The target is a cytochrome b5 heme-binding domain-containing protein from Basidiomycota.

Target sequence: MNAVPPEPIAPPKDDPYTLERLKDFNGADPTKPVYVSIKGTVFDVSAKRDTYGPGGSYALLAGKDASVALGKSSLKLEDAIADYSQLGPSEMQTLDQWHGFFTKKYSIVGRVVDMPESVRSN

Starting binder: QKYIDIKIDFSNMSNVDGANEIKKYSDEVKLSLFYQYLEAQKSKLSEDKIMFMRFAIENAEGDFEFAFEYLKTQ

Structure prediction before any mutation:
């Protein structure tokens, strides 16, 4: 058996998270799930802990809002930030592609309630 | 097995043409061809963008439609 079967996606939840609380879910604690926020939507990416957890290729995104990083296709730490209000149209298209992909593949466990004011109405 | 010996010169292909060329092959060779495509793009694109294109391909887990659509928009 060469591939892991897809896990059923749990029904979405709307639990509140602050950006600070989200940091607790960066994969460093193996007893906690791993979360990534995109446009303030919090996704449970624990099925891909090898990818997002410590030592993973995309570990810098875990426990953070990844909107700017995904929109810009950037693994720079300064781009692992929530304020995506300055993304250009093509970068927004890329961000929306990632958001749609994560929505298809991962359970939604909540929303970030302290996103920057510049992006809260979007 | 000969799929590992398939070589395609992607250096003068657009992202759309590259994606369409890779689609012609069986799923077992698509990943190797994606990596050849990414290698050809290293002189044109930033290292971070190449890493995210690789991330899209690998995170698709055999669902290459997202990878093709992501590639076409880059």
């Amino acid at each position: 058996m060469n591939a892991v079967p897809p896990e059923p996606i749990a029904p979405p939840k709307d639990d509140p998270y602050t950006l600070e609380r989200l940091k607790d879910f960066n994969g460093a604690d193996p007893t906690k799930p791993v979360y990534v926020s995109i446009k303030g939507t919090v996704f449970d990416v624990s099925a891909k802990r090898d990818t997002y957890g410590p030592g993973g290729s995309y570990a810098l995104l875990a426990g953070k809002d990844a909107s700017v990083a995904l929109g810009k296709s950037s693994l720079k730490l300064e781009d692992a930030i929530a304020d995506y209000s300055q993304l250009g149209p093509s970068e927004m298209q890329t961000l929306d592609q990632w958001h749609g992909f994560f929505t298809k593949k991962y359970s939604i466990v909540g929303r970030v309630v302290d996103m920057p004011e510049s992006v809260r109405s979007n | 097995q000969k799929y590992i010996d398939i070589k395609i010169d992607f250096s003068n292909m657009s992202n759309v043409d590259g994606a369409n060329e890779i689609k012609k092959y069986s799923d077992e060779v698509k990943l190797s061809l994606f990596y050849q495509y990414l290698e050809a793009q290293k002189s044109k694109l930033s290292e971070d963008k190449i890493m995210f294109m690789r991330f899209a391909i690998e995170n698709a887990e055999g669902d290459f439609e997202f990878a093709f659509e992501y590639l076409k928009t880059q």

All structures and binding effects described here are computer predictions, not measurements.

The first round puts isoleucine in place of the binder's Phe52, whose ring, on the third helix, rests against the target's Leu70, Ser73, Ser74 and Leu75. The result is a loss of predicted affinity, and the starting binder remains the working design. The model cannot place the variant confidently, so any explanation is tentative, but isoleucine may be too small to replace the ring.

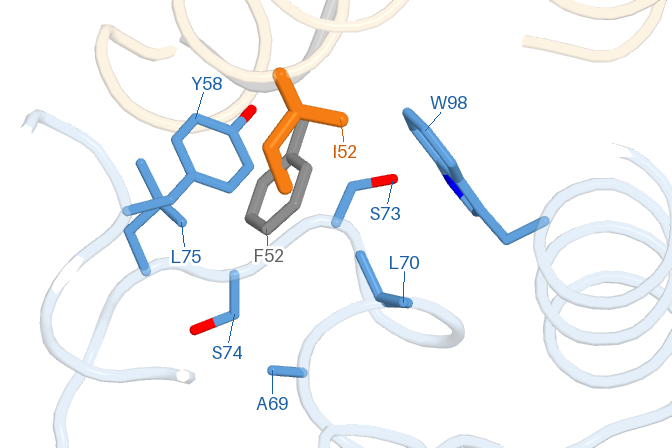
Isoleucine in place of Phe52 near the target's Leu70, Ser73 and Leu75, with the old side chain gray, the new one orange and target residues blue. The close-ups each come from a single predicted structure, whose polar contacts are dashed; the text follows the consensus of the predictions, so the two can differ.

Next comes valine in place of Tyr70, a residue on the binder's fourth helix that hydrogen-bonds to the target's Ser73 and leans on its Trp98. Predicted binding heads downward, and tyrosine stays. Again there is no reliable bound structure to inspect, though valine has neither the ring nor the hydroxyl those contacts would seem to need.

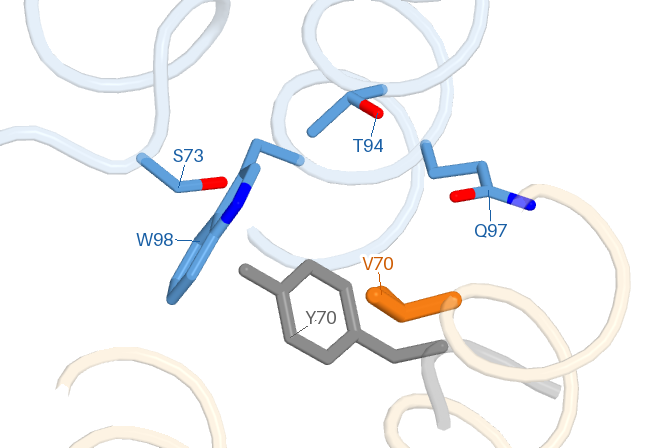
Valine in place of Tyr70, with the target's Ser73 and Trp98.

Round three tries glutamate in place of Asn59, which sits on the binder's third helix and only grazes the target's Lys48, Phe101 and Tyr106. The model reports improved binding, and Glu59 joins the working design. It packs against the target's Trp98 and Phe101, hydrogen-bonds to Tyr106, and holds Lys105 through a salt bridge and a backbone hydrogen bond. Extra reach and a negative charge probably suit this patch of rings and lysine, even though the binder's Asp48 loses its hold on the target's Ser74 and Leu75.

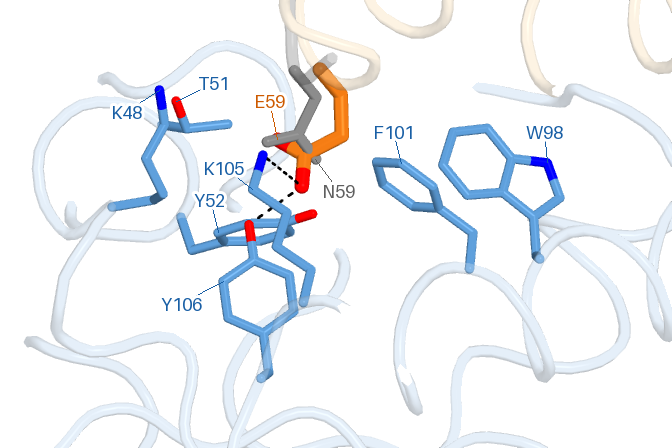
Glutamate in place of Asn59, among the target's Trp98, Phe101, Lys105 and Tyr106.

Methionine in place of the new Glu59 changes the side chain that meets the target's Trp98, Phe101, Lys105 and Tyr106. According to the model, this probably lowers affinity, so glutamate is kept. Met59 retains only the packing on Phe101. Since methionine is also long, the comparison suggests that reach is not enough without the carboxylate.

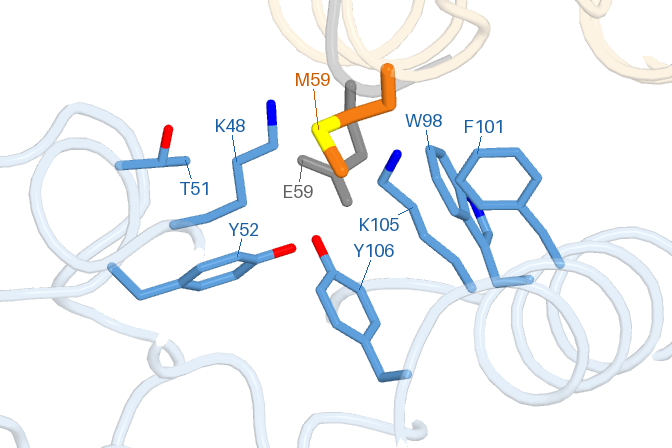
Methionine in place of Glu59, with the target's Phe101, Lys105 and Tyr106.

Round five puts tryptophan in place of the binder's Tyr70, now touching the target's Thr94 as well as Ser73 and Trp98. The variant is expected to bind less well and is dropped. Tryptophan still packs on Trp98 but loses Thr94 and the hydrogen bond to Ser73. With both a smaller and a larger residue faring worse, tyrosine's particular shape and hydroxyl seem to matter.

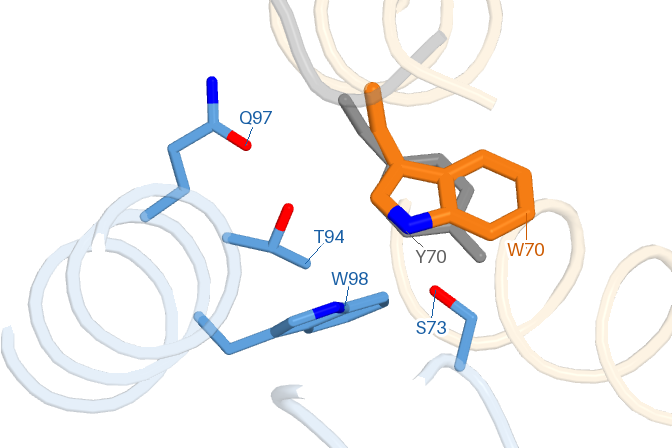
Tryptophan in place of Tyr70, beside the target's Ser73, Thr94 and Trp98.

Over on the binder's first helix, glutamate in place of Lys23 reverses a charge that has no lasting contact with the target. Predicted affinity falls, and lysine remains. Glu23 makes no steady contact either. Some interactions shift around the target's Tyr58, but they offer no clear explanation.

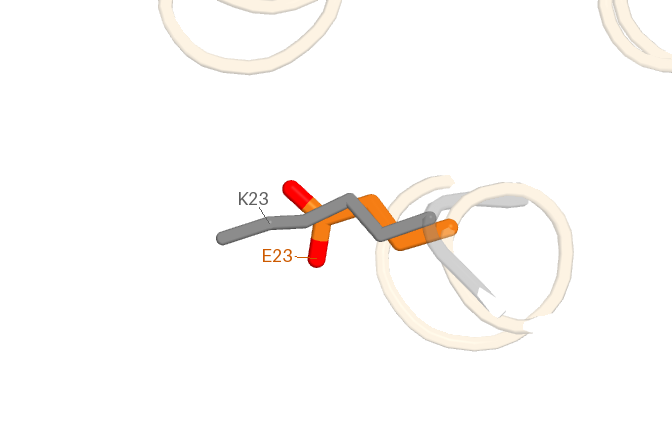
Glutamate in place of Lys23, with no target residue close enough to show.

Round seven tries valine in place of the binder's Phe52, which in this design meets the target's Tyr58 along with Leu70, Ser73, Ser74 and Leu75. Computed binding moves down, so the ring stays. Valine reaches only Ser73 and Leu75, and the backbone hydrogen bond from this position to Tyr58 disappears. A short side chain apparently leaves too much of the site empty.

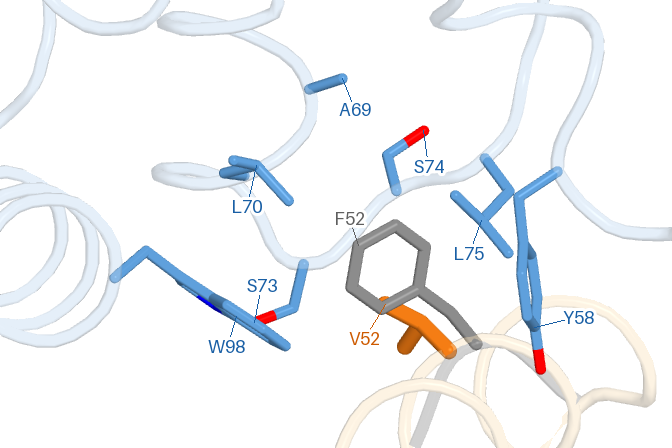
Valine in place of Phe52, with the target's Tyr58, Leu70, Ser73 and Leu75.

One helical turn along, leucine goes in place of the binder's Phe55, which lies against the target's Ser57 and Tyr58. The model returns stronger binding, and Leu55 is carried forward with Glu59. Leucine packs between the target's Tyr58 and Trp98, while the binder's Asp48 recovers its contacts with the target's Ser74 and Leu75. Some links to Tyr58 are lost elsewhere, but the slimmer side chain may let the helix settle more comfortably.

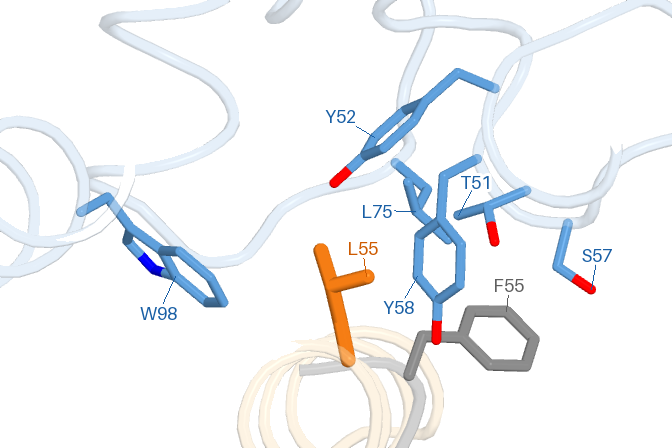
Leucine in place of Phe55, near the target's Ser57, Tyr58 and Trp98.

Round nine repeats isoleucine in place of Phe52 on this updated binder, where the ring covers the target's Leu70, Ser73, Ser74 and Leu75. By the model's estimate it probably weakens binding, and the swap is discarded. This time the contacts can be read: like valine, isoleucine touches only Ser73 and Leu75. A new salt bridge from the binder's Asp48 to the target's Lys76 does not appear to make up for the missing coverage.

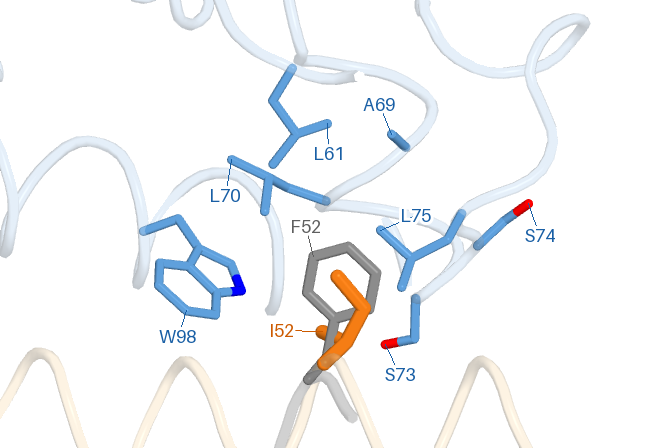
Isoleucine in place of Phe52, with the target's Leu70, Ser73, Ser74 and Leu75.

In the loop after the binder's third helix, aspartate in place of Glu61 shortens a side chain that forms salt bridges with the target's Lys48 and Lys105. The variant is predicted to bind about equally well, and the working design keeps glutamate. Asp61 makes the same bridges, so the acid's length seems to matter little.

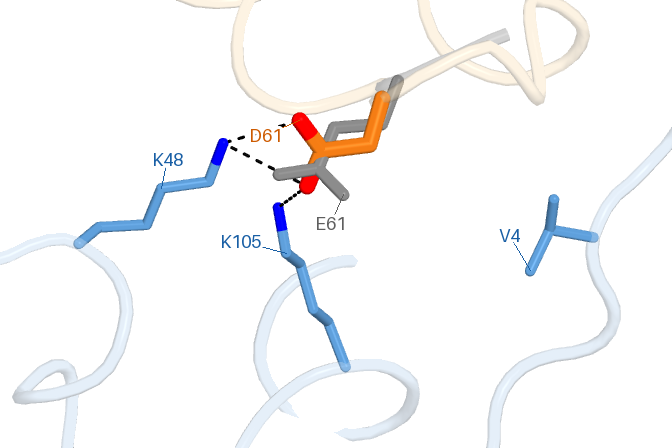
Aspartate in place of Glu61, near the target's Lys48 and Lys105.

Round eleven puts valine in place of Gln74, the binder's C-terminal residue, which hydrogen-bonds to the target's Thr94. Predicted affinity drops, and glutamine is retained. Valine finds no stable partner, probably because its short, nonpolar side chain cannot replace the amide.

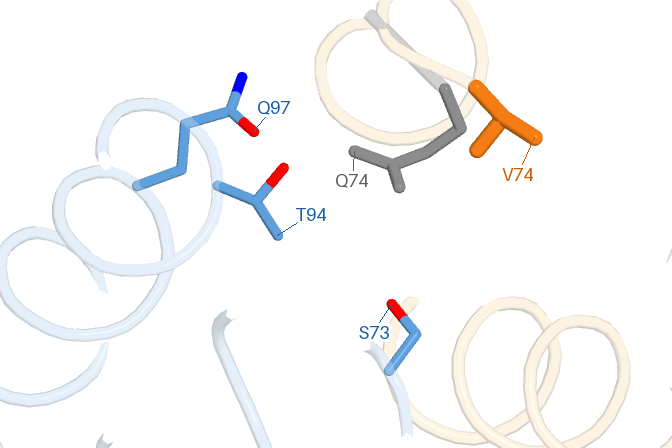
Valine in place of Gln74, with the target's Thr94 and Gln97.

Next is proline in place of the binder's Glu59, which by now engages the target's Tyr52 as well as Phe101, Lys105 and Tyr106. The direction of predicted binding is downward, so Glu59 stays. Proline holds none of these contacts, and the binder's Glu61 also loses its salt bridge to the target's Lys48. Besides removing the charge, proline may distort the helix, since it has no backbone NH to donate.

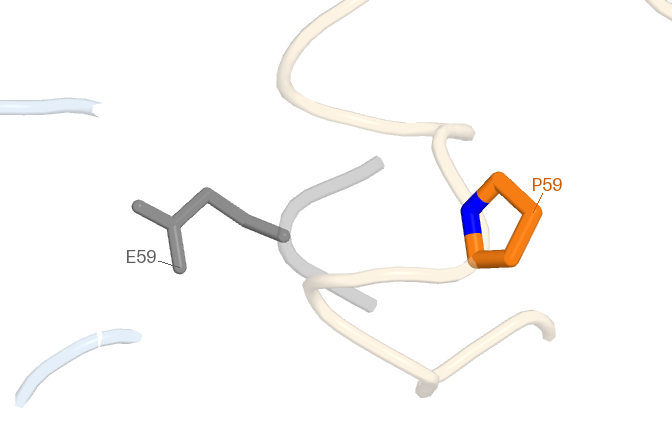
Proline in place of Glu59, with the old binder laid onto the new pose and no target residue close enough to show.

Round thirteen tries glutamate in place of Phe66, on the binder's fourth helix, where it nestles against the target's Gln97, Trp98 and Phe101. The model finds binding impaired, and phenylalanine is kept. Glu66 still touches Phe101 and gains a salt bridge to the target's Lys104, but leaves Gln97 and Trp98. That ion pair is likely a poor trade for a ring packed among other rings.

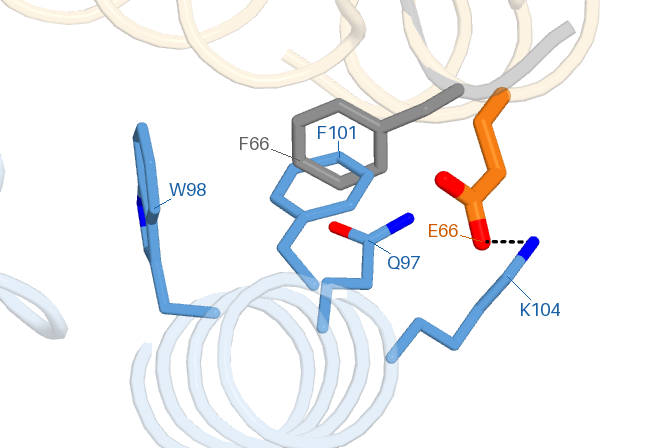
Glutamate in place of Phe66, with the target's Gln97, Trp98, Phe101 and Lys104.

Histidine in place of the binder's Phe52 presents a different ring to the target's Leu70, Ser73, Ser74 and Leu75. The model suggests that this lowers affinity sharply, and the working design is unchanged. His52 touches the target's Tyr58 and Ser73 but neither leucine. Taken with valine and isoleucine, this implies that the site needs a side chain that is both large and nonpolar.

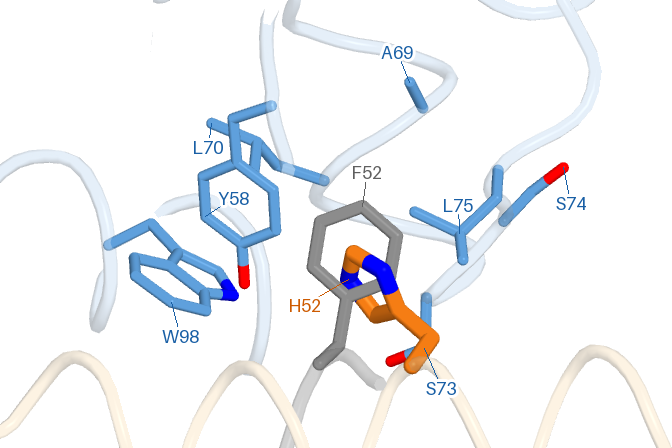
Histidine in place of Phe52, among the target's Tyr58, Leu70, Ser73 and Leu75.

Round fifteen puts isoleucine in place of the binder's Glu61, the loop residue paired with the target's Lys48 and Lys105. This variant is predicted to bind better, and Ile61 enters the working design. It has no steady contact with the target, so the contacts do not account for the gain. The salt bridges appear dispensable, perhaps because exposed charges are already well satisfied by water.

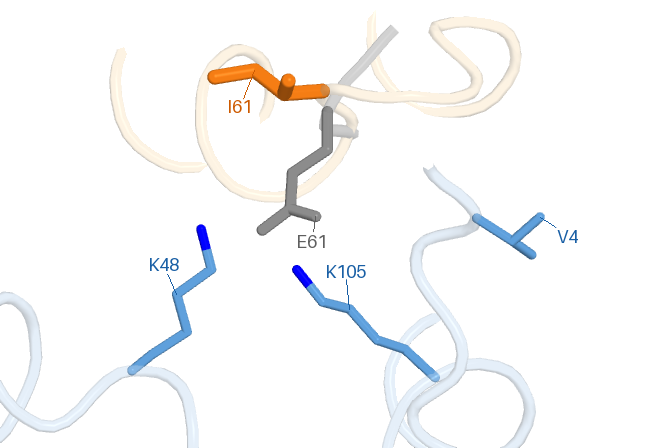
Isoleucine in place of Glu61, near the target's Val4, Lys48 and Lys105.

Back on the binder's third helix, valine in place of Glu58 changes a residue that just brushes the target's Lys48. The result is a large loss of predicted affinity, so glutamate stays. Val58 has no lasting target contact, and so small a change at the interface does not explain the drop. Valine's low helix propensity could contribute, as could losing a negative charge near the lysine.

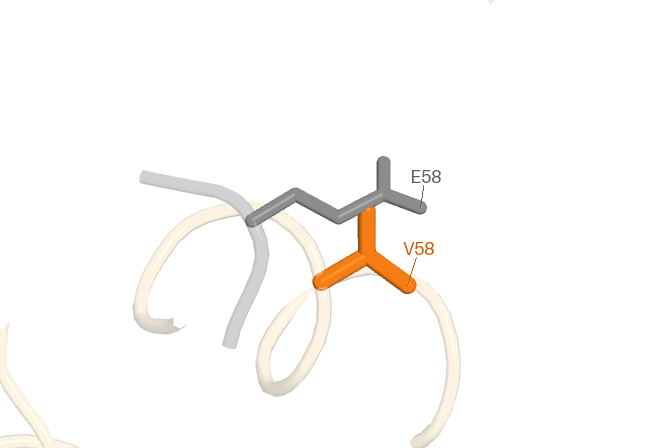
Valine in place of Glu58, with no target residue close enough to show.

Round seventeen tries isoleucine in place of the binder's Leu55, which packs on the target's Tyr58 and Trp98 and makes a backbone hydrogen bond to Tyr58. Predicted binding goes steeply down, and leucine is retained. Ile55 sits against Ser57 and Tyr58, as phenylalanine did, missing Trp98, and the binder's Asp48 again loses the target's Ser74 and Leu75. Leucine and isoleucine are the same size, so shape, specifically where the side chain branches, is the likely cause.

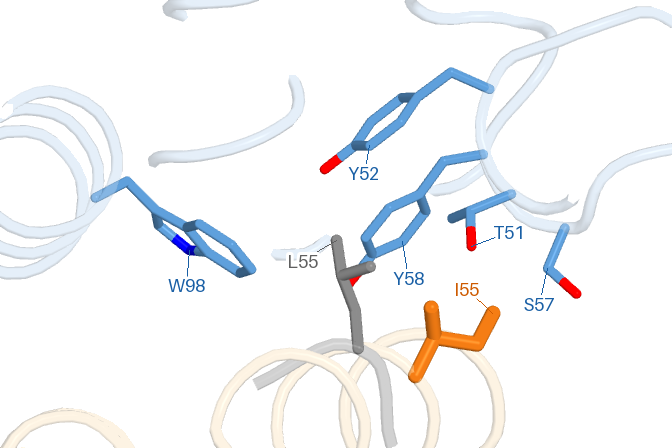
Isoleucine in place of Leu55, with the target's Ser57, Tyr58 and Trp98.

The best design overall carries leucine in place of Phe55, glutamate in place of Asn59 and isoleucine in place of Glu61. It is predicted to bind far better than the starting binder, with a confidently modelled interface.

Final binder: QKYIDIKIDFSNMSNVDGANEIKKYSDEVKLSLFYQYLEAQKSKLSEDKIMFMRLAIEEAIGDFEFAFEYLKTQ

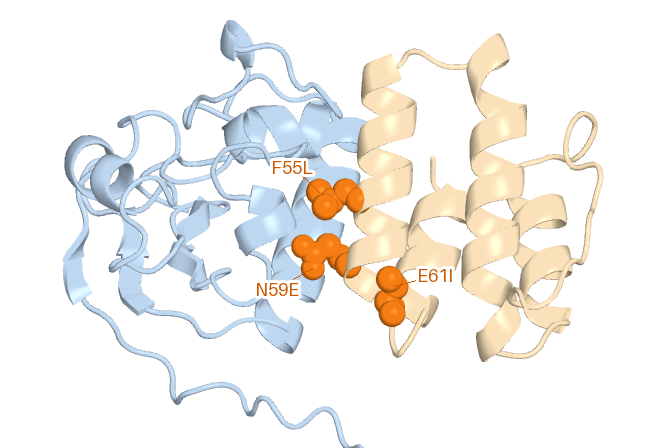
The final complex, with the target pale blue, the binder pale orange and the side chains that differ from the start as orange spheres.

For this target, the predictions favor a nonpolar core on the binder's third and fourth helices. Binder position 52 wants phenylalanine to span the target's Leu70 and Leu75, position 55 wants leucine between the target's Tyr58 and Trp98, and position 66 wants its ring against the target's Trp98 and Phe101.

Around that core, they favor well-placed polar groups on the binder: Glu59 for the target's Lys105, Tyr52 and Tyr106, Tyr70 for its Ser73, and Gln74 for its Thr94. The binder's Asp48, Met51, Ala56 and Thr73 also make contact, though none was varied. Binder position 61 does better with isoleucine than with an acid, while Lys23 and Glu58 are worth keeping despite little or no contact.

The predictions argue against valine or isoleucine at the helical positions where they were tried, a polar ring at 52, an uncharged residue at 59, a bulkier ring at 70, and giving up aromatic packing at 66 for a salt bridge.